# Nanobody mutations at the surface of an EVE domain-containing protein

The target was an EVE domain-containing protein from a Planctomycetota bacterium.

Target sequence: MAEKNHWLFKQEPESFGWKHLVADGSTWWDGVENALACKHLQAIRPHDLIFLYHTGKEKAVVGEMRALSGPAVPPKALAGSKPTVEVAPIRLLPRPVSLAEIKADPLLAGWDLVRLPRLSVLPVSPEQWNRIWELANSNG

Starting nanobody (VHH) sequence: DVQLVESGGGLVQPGGSLRLSCAASESSFFDYVMAWYRQGPGEQRELVAVILLEDHTLYADSVKGRFTISRDNAKNMVYLLMSNLRPEDTAVYYCNRGKKDPWGQGTQVTVSS

Structure prediction before any mutation:
Amino acid sequence: MAEKNHWLFKQEPESFGWKHLVADGSTWWDGVENALACKHLQAIRPHDLIFLYHTGKEKAVVGEMRALSGPAVPPKALAGSKPTVEVAPIRLLPRPVSLAEIKADPLLAGWDLVRLPRLSVLPVSPEQWNRIWELANSNG
Amino acid sequence: DVQLVESGGGLVQPGGSLRLSCAASESSFFDYVMAWYRQGPGEQRELVAVILLEDHTLYADSVKGRFTISRDNAKNMVYLLMSNLRPEDTAVYYCNRGKKDPWGQGTQVTVSS
Repeated sequence: MAEKNHWLFKQEPESFGWKHLVADGSTWWDGVENALACKHLQAIRPHDLIFLYHTGKEKAVVGEMRALSGPAVPPKALAGSKPTVEVAPIRLLPRPVSLAEIKADPLLAGWDLVRLPRLSVLPVSPEQWNRIWELANSNG
Repeated sequence: DVQLVESGGGLVQPGGSLRLSCAASESSFFDYVMAWYRQGPGEQRELVAVILLEDHTLYADSVKGRFTISRDNAKNMVYLLMSNLRPEDTAVYYCNRGKKDPWGQGTQVTVSS
């Protein structure tokens, strides 16, 4: 089977987070301006899996989303708007996996989440993806 | 625009059960988050249950353990199975895709002895 790519999106939860995503059912992930983050967005394909990471006080991976589209201009967007992806929620992790846990984990220390703290859209390797789920399924 | 039709409500005694149904004019329910809401007399509409992608579910605390949301992709239907009903569950029940579609007429559930 073709392997799905995996990603992580960062978002400040007071403005838009997991609860808002569930209430809206889906969202177009707009507002990304950083050049590397935009490059990552353009590589996303339909059905890719995405962790939602809450910034601010939470600083944790909280949930899983799926890309509903590849890069496209959202319907009703202004002419000239940048392509982005539409995402929808799959589930919450069994528990949040904190940035502190991630920094302390030898399998995750080299991940861009740790190395590039201001990058808001980033790839996740299969090994990193699986490790986050292992942590989320442990007693903390 | 998607047209949503709720059904299955009625009058039931406390402790009883009902199954609500939601039909959509589009055959793509499995591609979207679906939810049941309810609105009691003089109250705001409140979220009751959500079915996410891959059929993961979330519930309001007031109904957890008593209500079950599900869907049947072959029939393009979403359901709300309500058990151990209480008078405070009395409301008009609505389904929607995260408030993205026009609301249907809803289906009345009345729990009274």

All structures, and all effects of mutations on binding, were computed rather than measured.

## CDR2 and the target's strands

Step 1 combined L52H and E54F in the binder's CDR2 with K100R in CDR3, and predicted binding was greatly reduced. In the starting design, Leu52 lay against target Trp18, Val22, Pro89 and Ile90, Glu54 touched target Ile90, and Lys100 hydrogen-bonded to the backbone of target Asp24. The variant could not be placed reliably. A polar histidine may have suited the hydrophobic patch poorly, but its effect was not isolated.

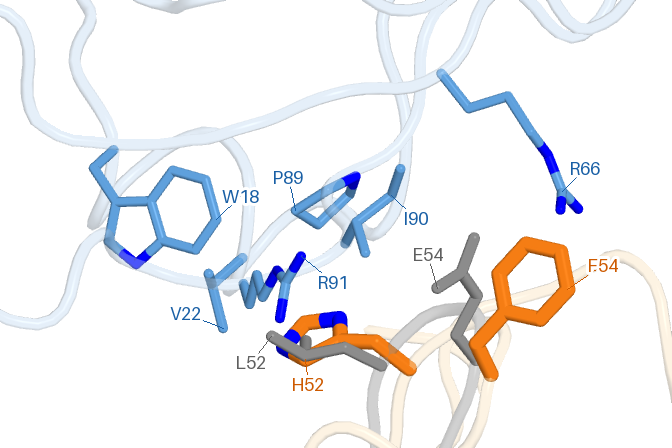
L52H and E54F overlaid on the earlier pose near target Trp18, Val22, Pro89 and Ile90, with old side chains gray, new ones orange and target residues blue. Only one of the repeated predictions is pictured each time, with dashes for its possible hydrogen bonds; the text goes by what most predictions agree on, which may be fewer bonds.

Step 2 introduced L52Y, L53F and the CDR3 mutation G98E, and came out far behind in the prediction. Binder Leu53 had nestled against target Arg66, Ala88, Pro89 and Ile90, with a main-chain hydrogen bond to Pro89, while binder Gly98 grazed target Ala23, Asp24 and Gly25. No dependable binding mode emerged. All three replacements added bulk, so crowding was a plausible cause.

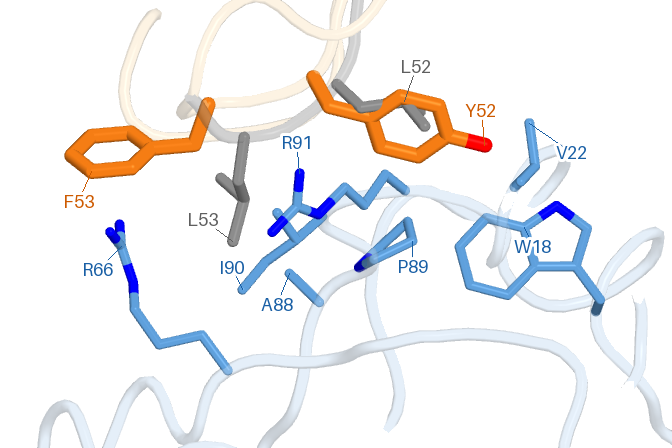
L52Y and L53F overlaid on the earlier pose, with target Trp18, Val22, Arg66 and Ala88 to Arg91.

In step 3, H56Y in CDR2 was predicted to be damaging. The histidine had rested on target Ile90 and Arg91, whereas the tyrosine sat farther along the strand, on Arg91 and Leu92. The new contact apparently did not compensate for leaving Ile90.

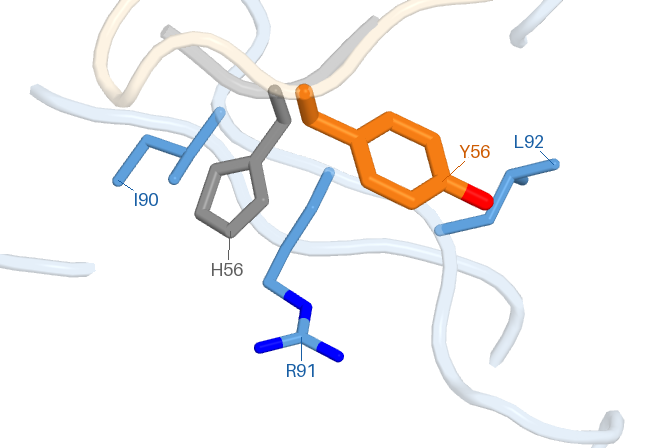
H56Y beside target Ile90, Arg91 and Leu92.

## The CDRs along the helix, loop and strands

Step 4, K100L, gave a large predicted loss. Binder Lys100 had hydrogen-bonded to the backbone of Asp24 at the end of the target helix, and with leucine the complex became uncertain. A leucine side chain cannot donate a hydrogen bond, which suggested that a polar partner mattered here.

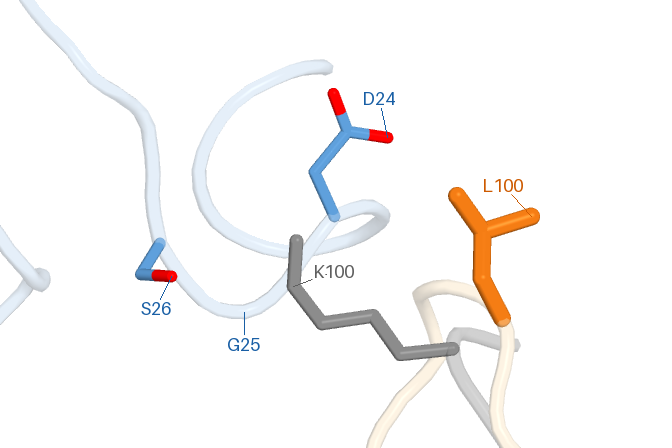
K100L beside target Asp24, Gly25 and Ser26.

L53N, in step 5, was expected to reduce affinity sharply. The leucine's packing against target Arg66 and Ala88 to Ile90 gave way to an ill-defined complex. Asparagine retains the backbone groups that had bonded to target Pro89, so the likelier cause was the missing hydrophobic side chain, which may have held that bond in position.

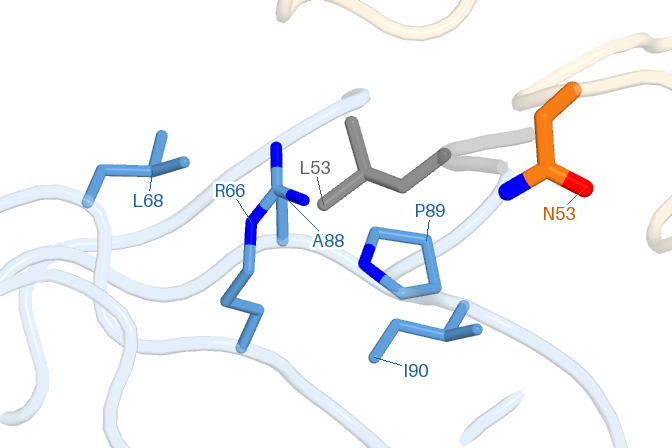
L53N overlaid on the earlier pose, with target Arg66, Leu68, Ala88, Pro89 and Ile90.

Step 6 tested G98M, which came out behind the running best in the prediction. Methionine packed against target Ala23, Asp24 and Gly25, which glycine had only brushed, but binder Val50 in CDR2 lost its contact with target Val22. Filling space beside CDR3 thus seemed to disturb the fit elsewhere on the helix.

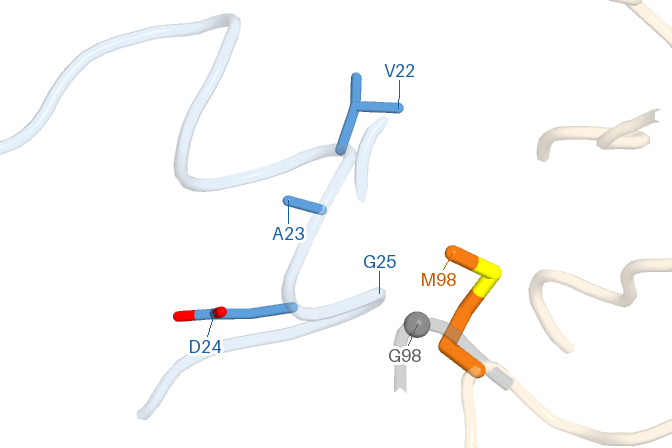
G98M beside target Val22, Ala23, Asp24 and Gly25.

With H56I in step 7, predicted binding was strongly reduced. No trustworthy arrangement replaced the one in which histidine met target Ile90 and Arg91. Taken with the tyrosine result, this suggested that the site preferred a compact, polar ring to either a larger ring or a branched aliphatic group.

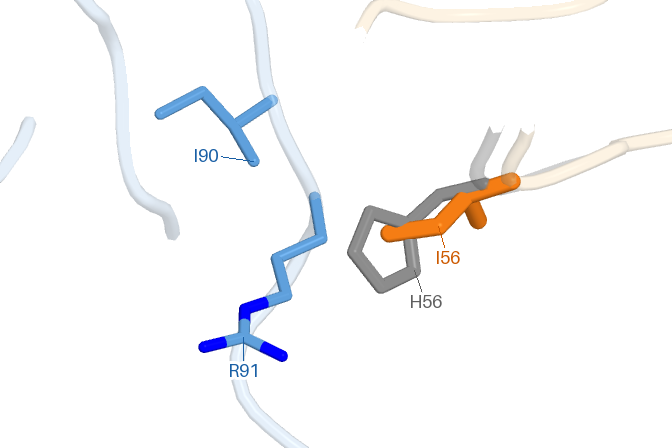
H56I beside target Ile90 and Arg91.

Step 8 joined V33S in CDR1 to R97K and G98N in CDR3, and was predicted to be severely damaging. Binder Val33 had packed against target Gly25 and Pro89, whereas binder Arg97 only skimmed target Asp24 and Gly98 made similarly light contact. The variant's position was unresolved. Lost valine packing or added bulk at position 98 could have contributed, but the effects could not be separated.

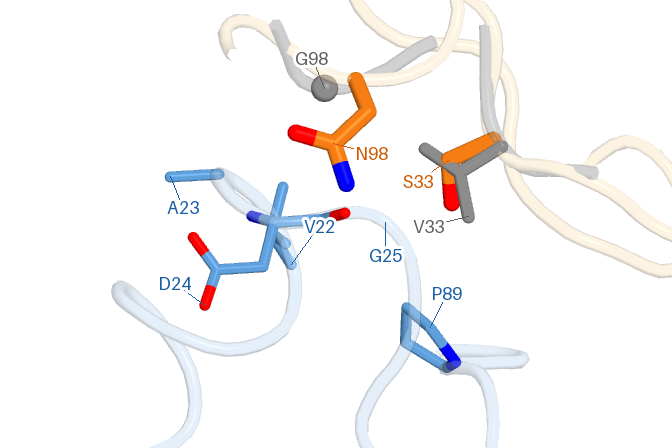
V33S and G98N overlaid on the earlier pose, with target Val22 to Gly25 and Pro89.

Step 9, K99V in CDR3, produced a predicted loss. The lysine had made only glancing contact with target Ala23. Valine kept no consistent contact, and the binder shifted on the target. Its β-branched side chain may have altered the shape of the loop.

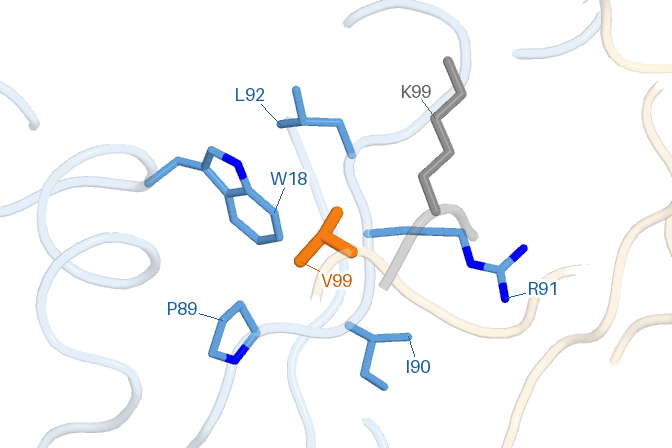
K99V with the old binder overlaid on the new pose, near target Trp18 and Pro89 to Leu92.

E54Y alone, in step 10, fell far behind in the prediction. Glutamate had leaned on target Ile90, and the tyrosine variant had no well-defined placement. Phenylalanine here had also been part of a large predicted loss in step 1. An aromatic ring may have been too bulky, or the negative charge may have been useful near target Arg66, although no salt bridge was seen.

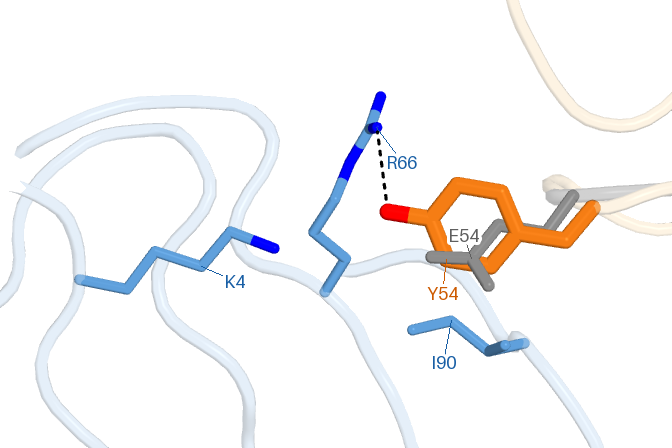
E54Y with target Lys4, Arg66 and Ile90.

In step 11, the CDR2 mutation L58W was expected to reduce affinity. Leucine had packed against Val22 on the target helix, while tryptophan found no lasting contact. Binder Leu47 gained contact with target Ala23, but this apparently did not offset the poor fit of the larger side chain.

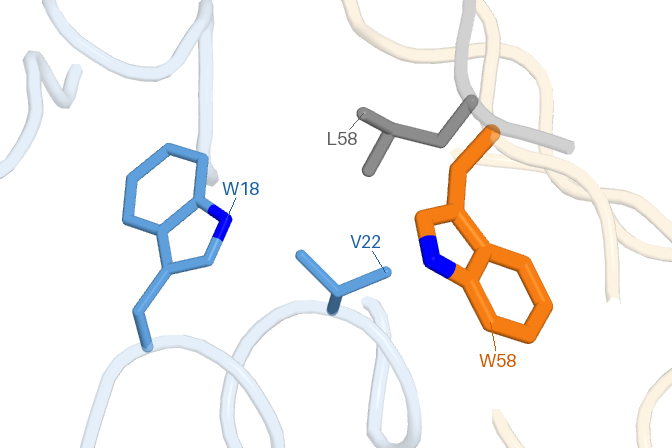
L58W beside target Trp18 and Val22.

Step 12 combined D31L, L53D and G98D, and the predicted loss was large. Binder Asp31 in CDR1 had made no persistent contact and Gly98 very little, whereas Leu53 had been seated on the target's strands. The variant could not be positioned with confidence. Placing a charge at position 53 was a likely contributor, given the L53N result, though the other mutations could not be excluded.

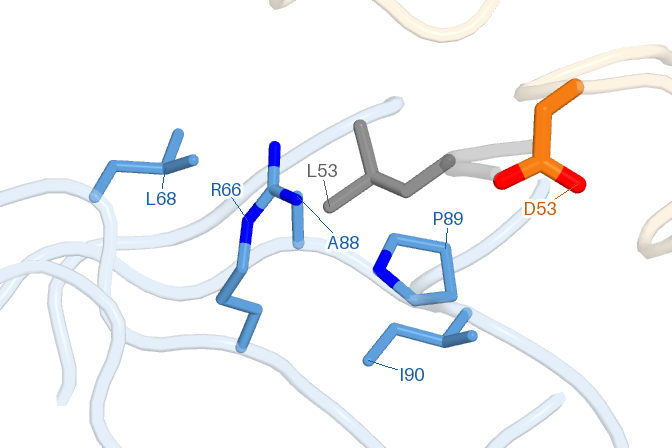
L53D overlaid on the earlier pose, with target Arg66, Leu68, Ala88, Pro89 and Ile90.

Step 13 applied L58E, K99S and D101S to the starting design, which was still the running best, and predicted binding was improved. Binder Glu58 exchanged the leucine's packing on target Val22 for a hydrogen bond to target Trp18, whose indole NH is a suitable donor for a carboxylate. In CDR3, Ser99 only brushed target Ala23, as lysine had, and position 101 had no stable contact before or after. The new bond offered a plausible explanation, but none of these mutations was tested alone. All three were carried forward.

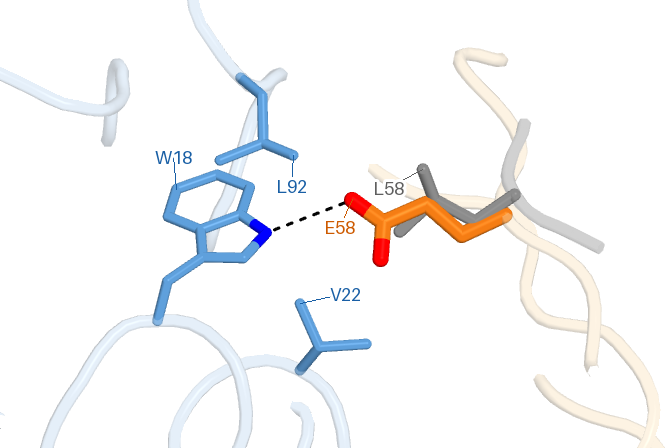
L58E with target Trp18, Val22 and Leu92.

## Positions flanking the CDR1 and CDR2 contacts

Step 14 added M34I in CDR1 and was predicted to be advantageous. Neither side chain engaged the target consistently, and a hydrogen bond present in the running best, from binder Lys100 to the backbone of target Ser26, disappeared. The contacts did not explain the gain, although an indirect effect on the neighbouring binder Val33 was conceivable. The mutation was retained.

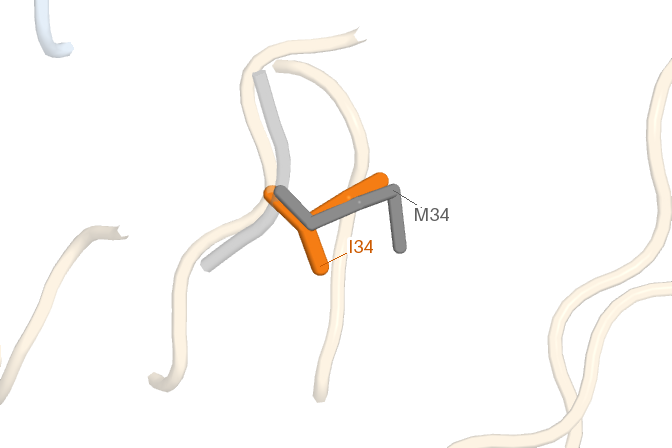
M34I, with no target residue near enough to be drawn.

Step 15 added T57I in CDR2, which came out ahead of the running best in the prediction and was kept. Neither threonine nor isoleucine made sustained contact with the target, so the contacts again gave no explanation. Lying between binder His56 and Glu58, the isoleucine may have steadied the segment that presented them.

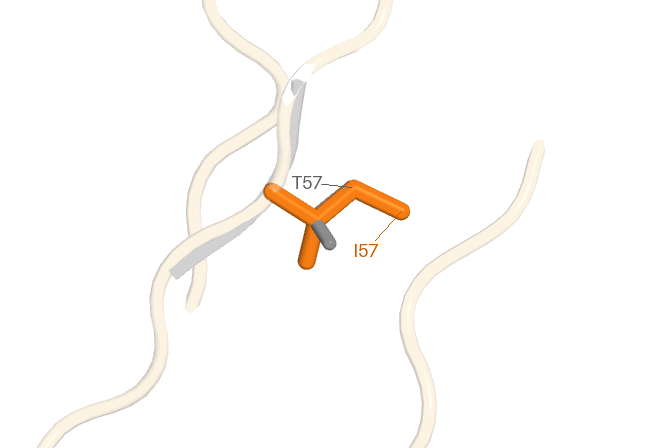
T57I, with no target residue near enough to be drawn.

## The interface as a whole

The best design overall carried M34I, T57I, L58E, K99S and D101S. It showed a large predicted gain over the starting design, and its interface was modelled with confidence.

Final nanobody sequence: DVQLVESGGGLVQPGGSLRLSCAASESSFFDYVIAWYRQGPGEQRELVAVILLEDHIEYADSVKGRFTISRDNAKNMVYLLMSNLRPEDTAVYYCNRGSKSPWGQGTQVTVSS

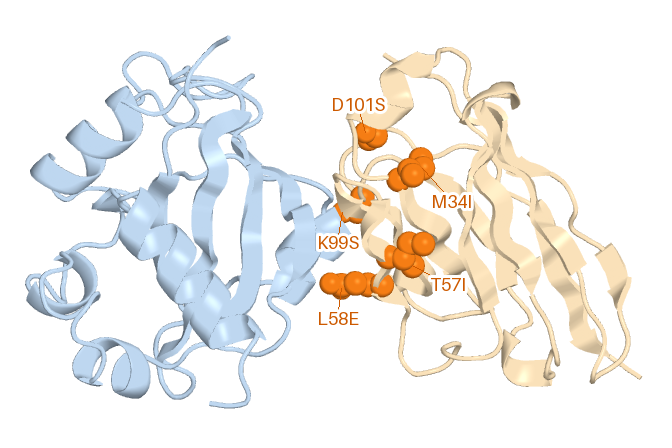
The whole final complex, with the target pale blue, the binder pale orange and the side chains that differ from the start as orange spheres.

In this model, binder Val33, Val50, Leu53, Glu54 and His56 kept their original contacts. Binder Leu52 lay on target Val22, Pro89 and Ile90, and Glu58 bonded to target Trp18. Binder Ser99 now formed main-chain hydrogen bonds with target Ala23 and Asp24 and a further bond to Asp24, against which binder Lys100 packed. Framework Tyr37 of the nanobody hydrogen-bonded to the backbone of target Ala23.

The predictions favored a binder that covered target Val22, Pro89 and Ile90 with medium-sized aliphatic side chains: valines at 33 and 50 and leucines at 52 and 53, with the most direct evidence for Leu53. Around this patch they favored polar binder residues, namely Glu54 and His56 along the target strand and Lys100 at the end of the helix. A hydrogen-bond acceptor at 58 and serines at 99 and 101 were favored as a set, and isoleucines at 34 and 57 each helped without steady target contact. The predictions disfavored a polar residue at 53, larger aromatics at 54, 56 and 58, added bulk at 98, and aliphatic replacements at 56, 99 and 100.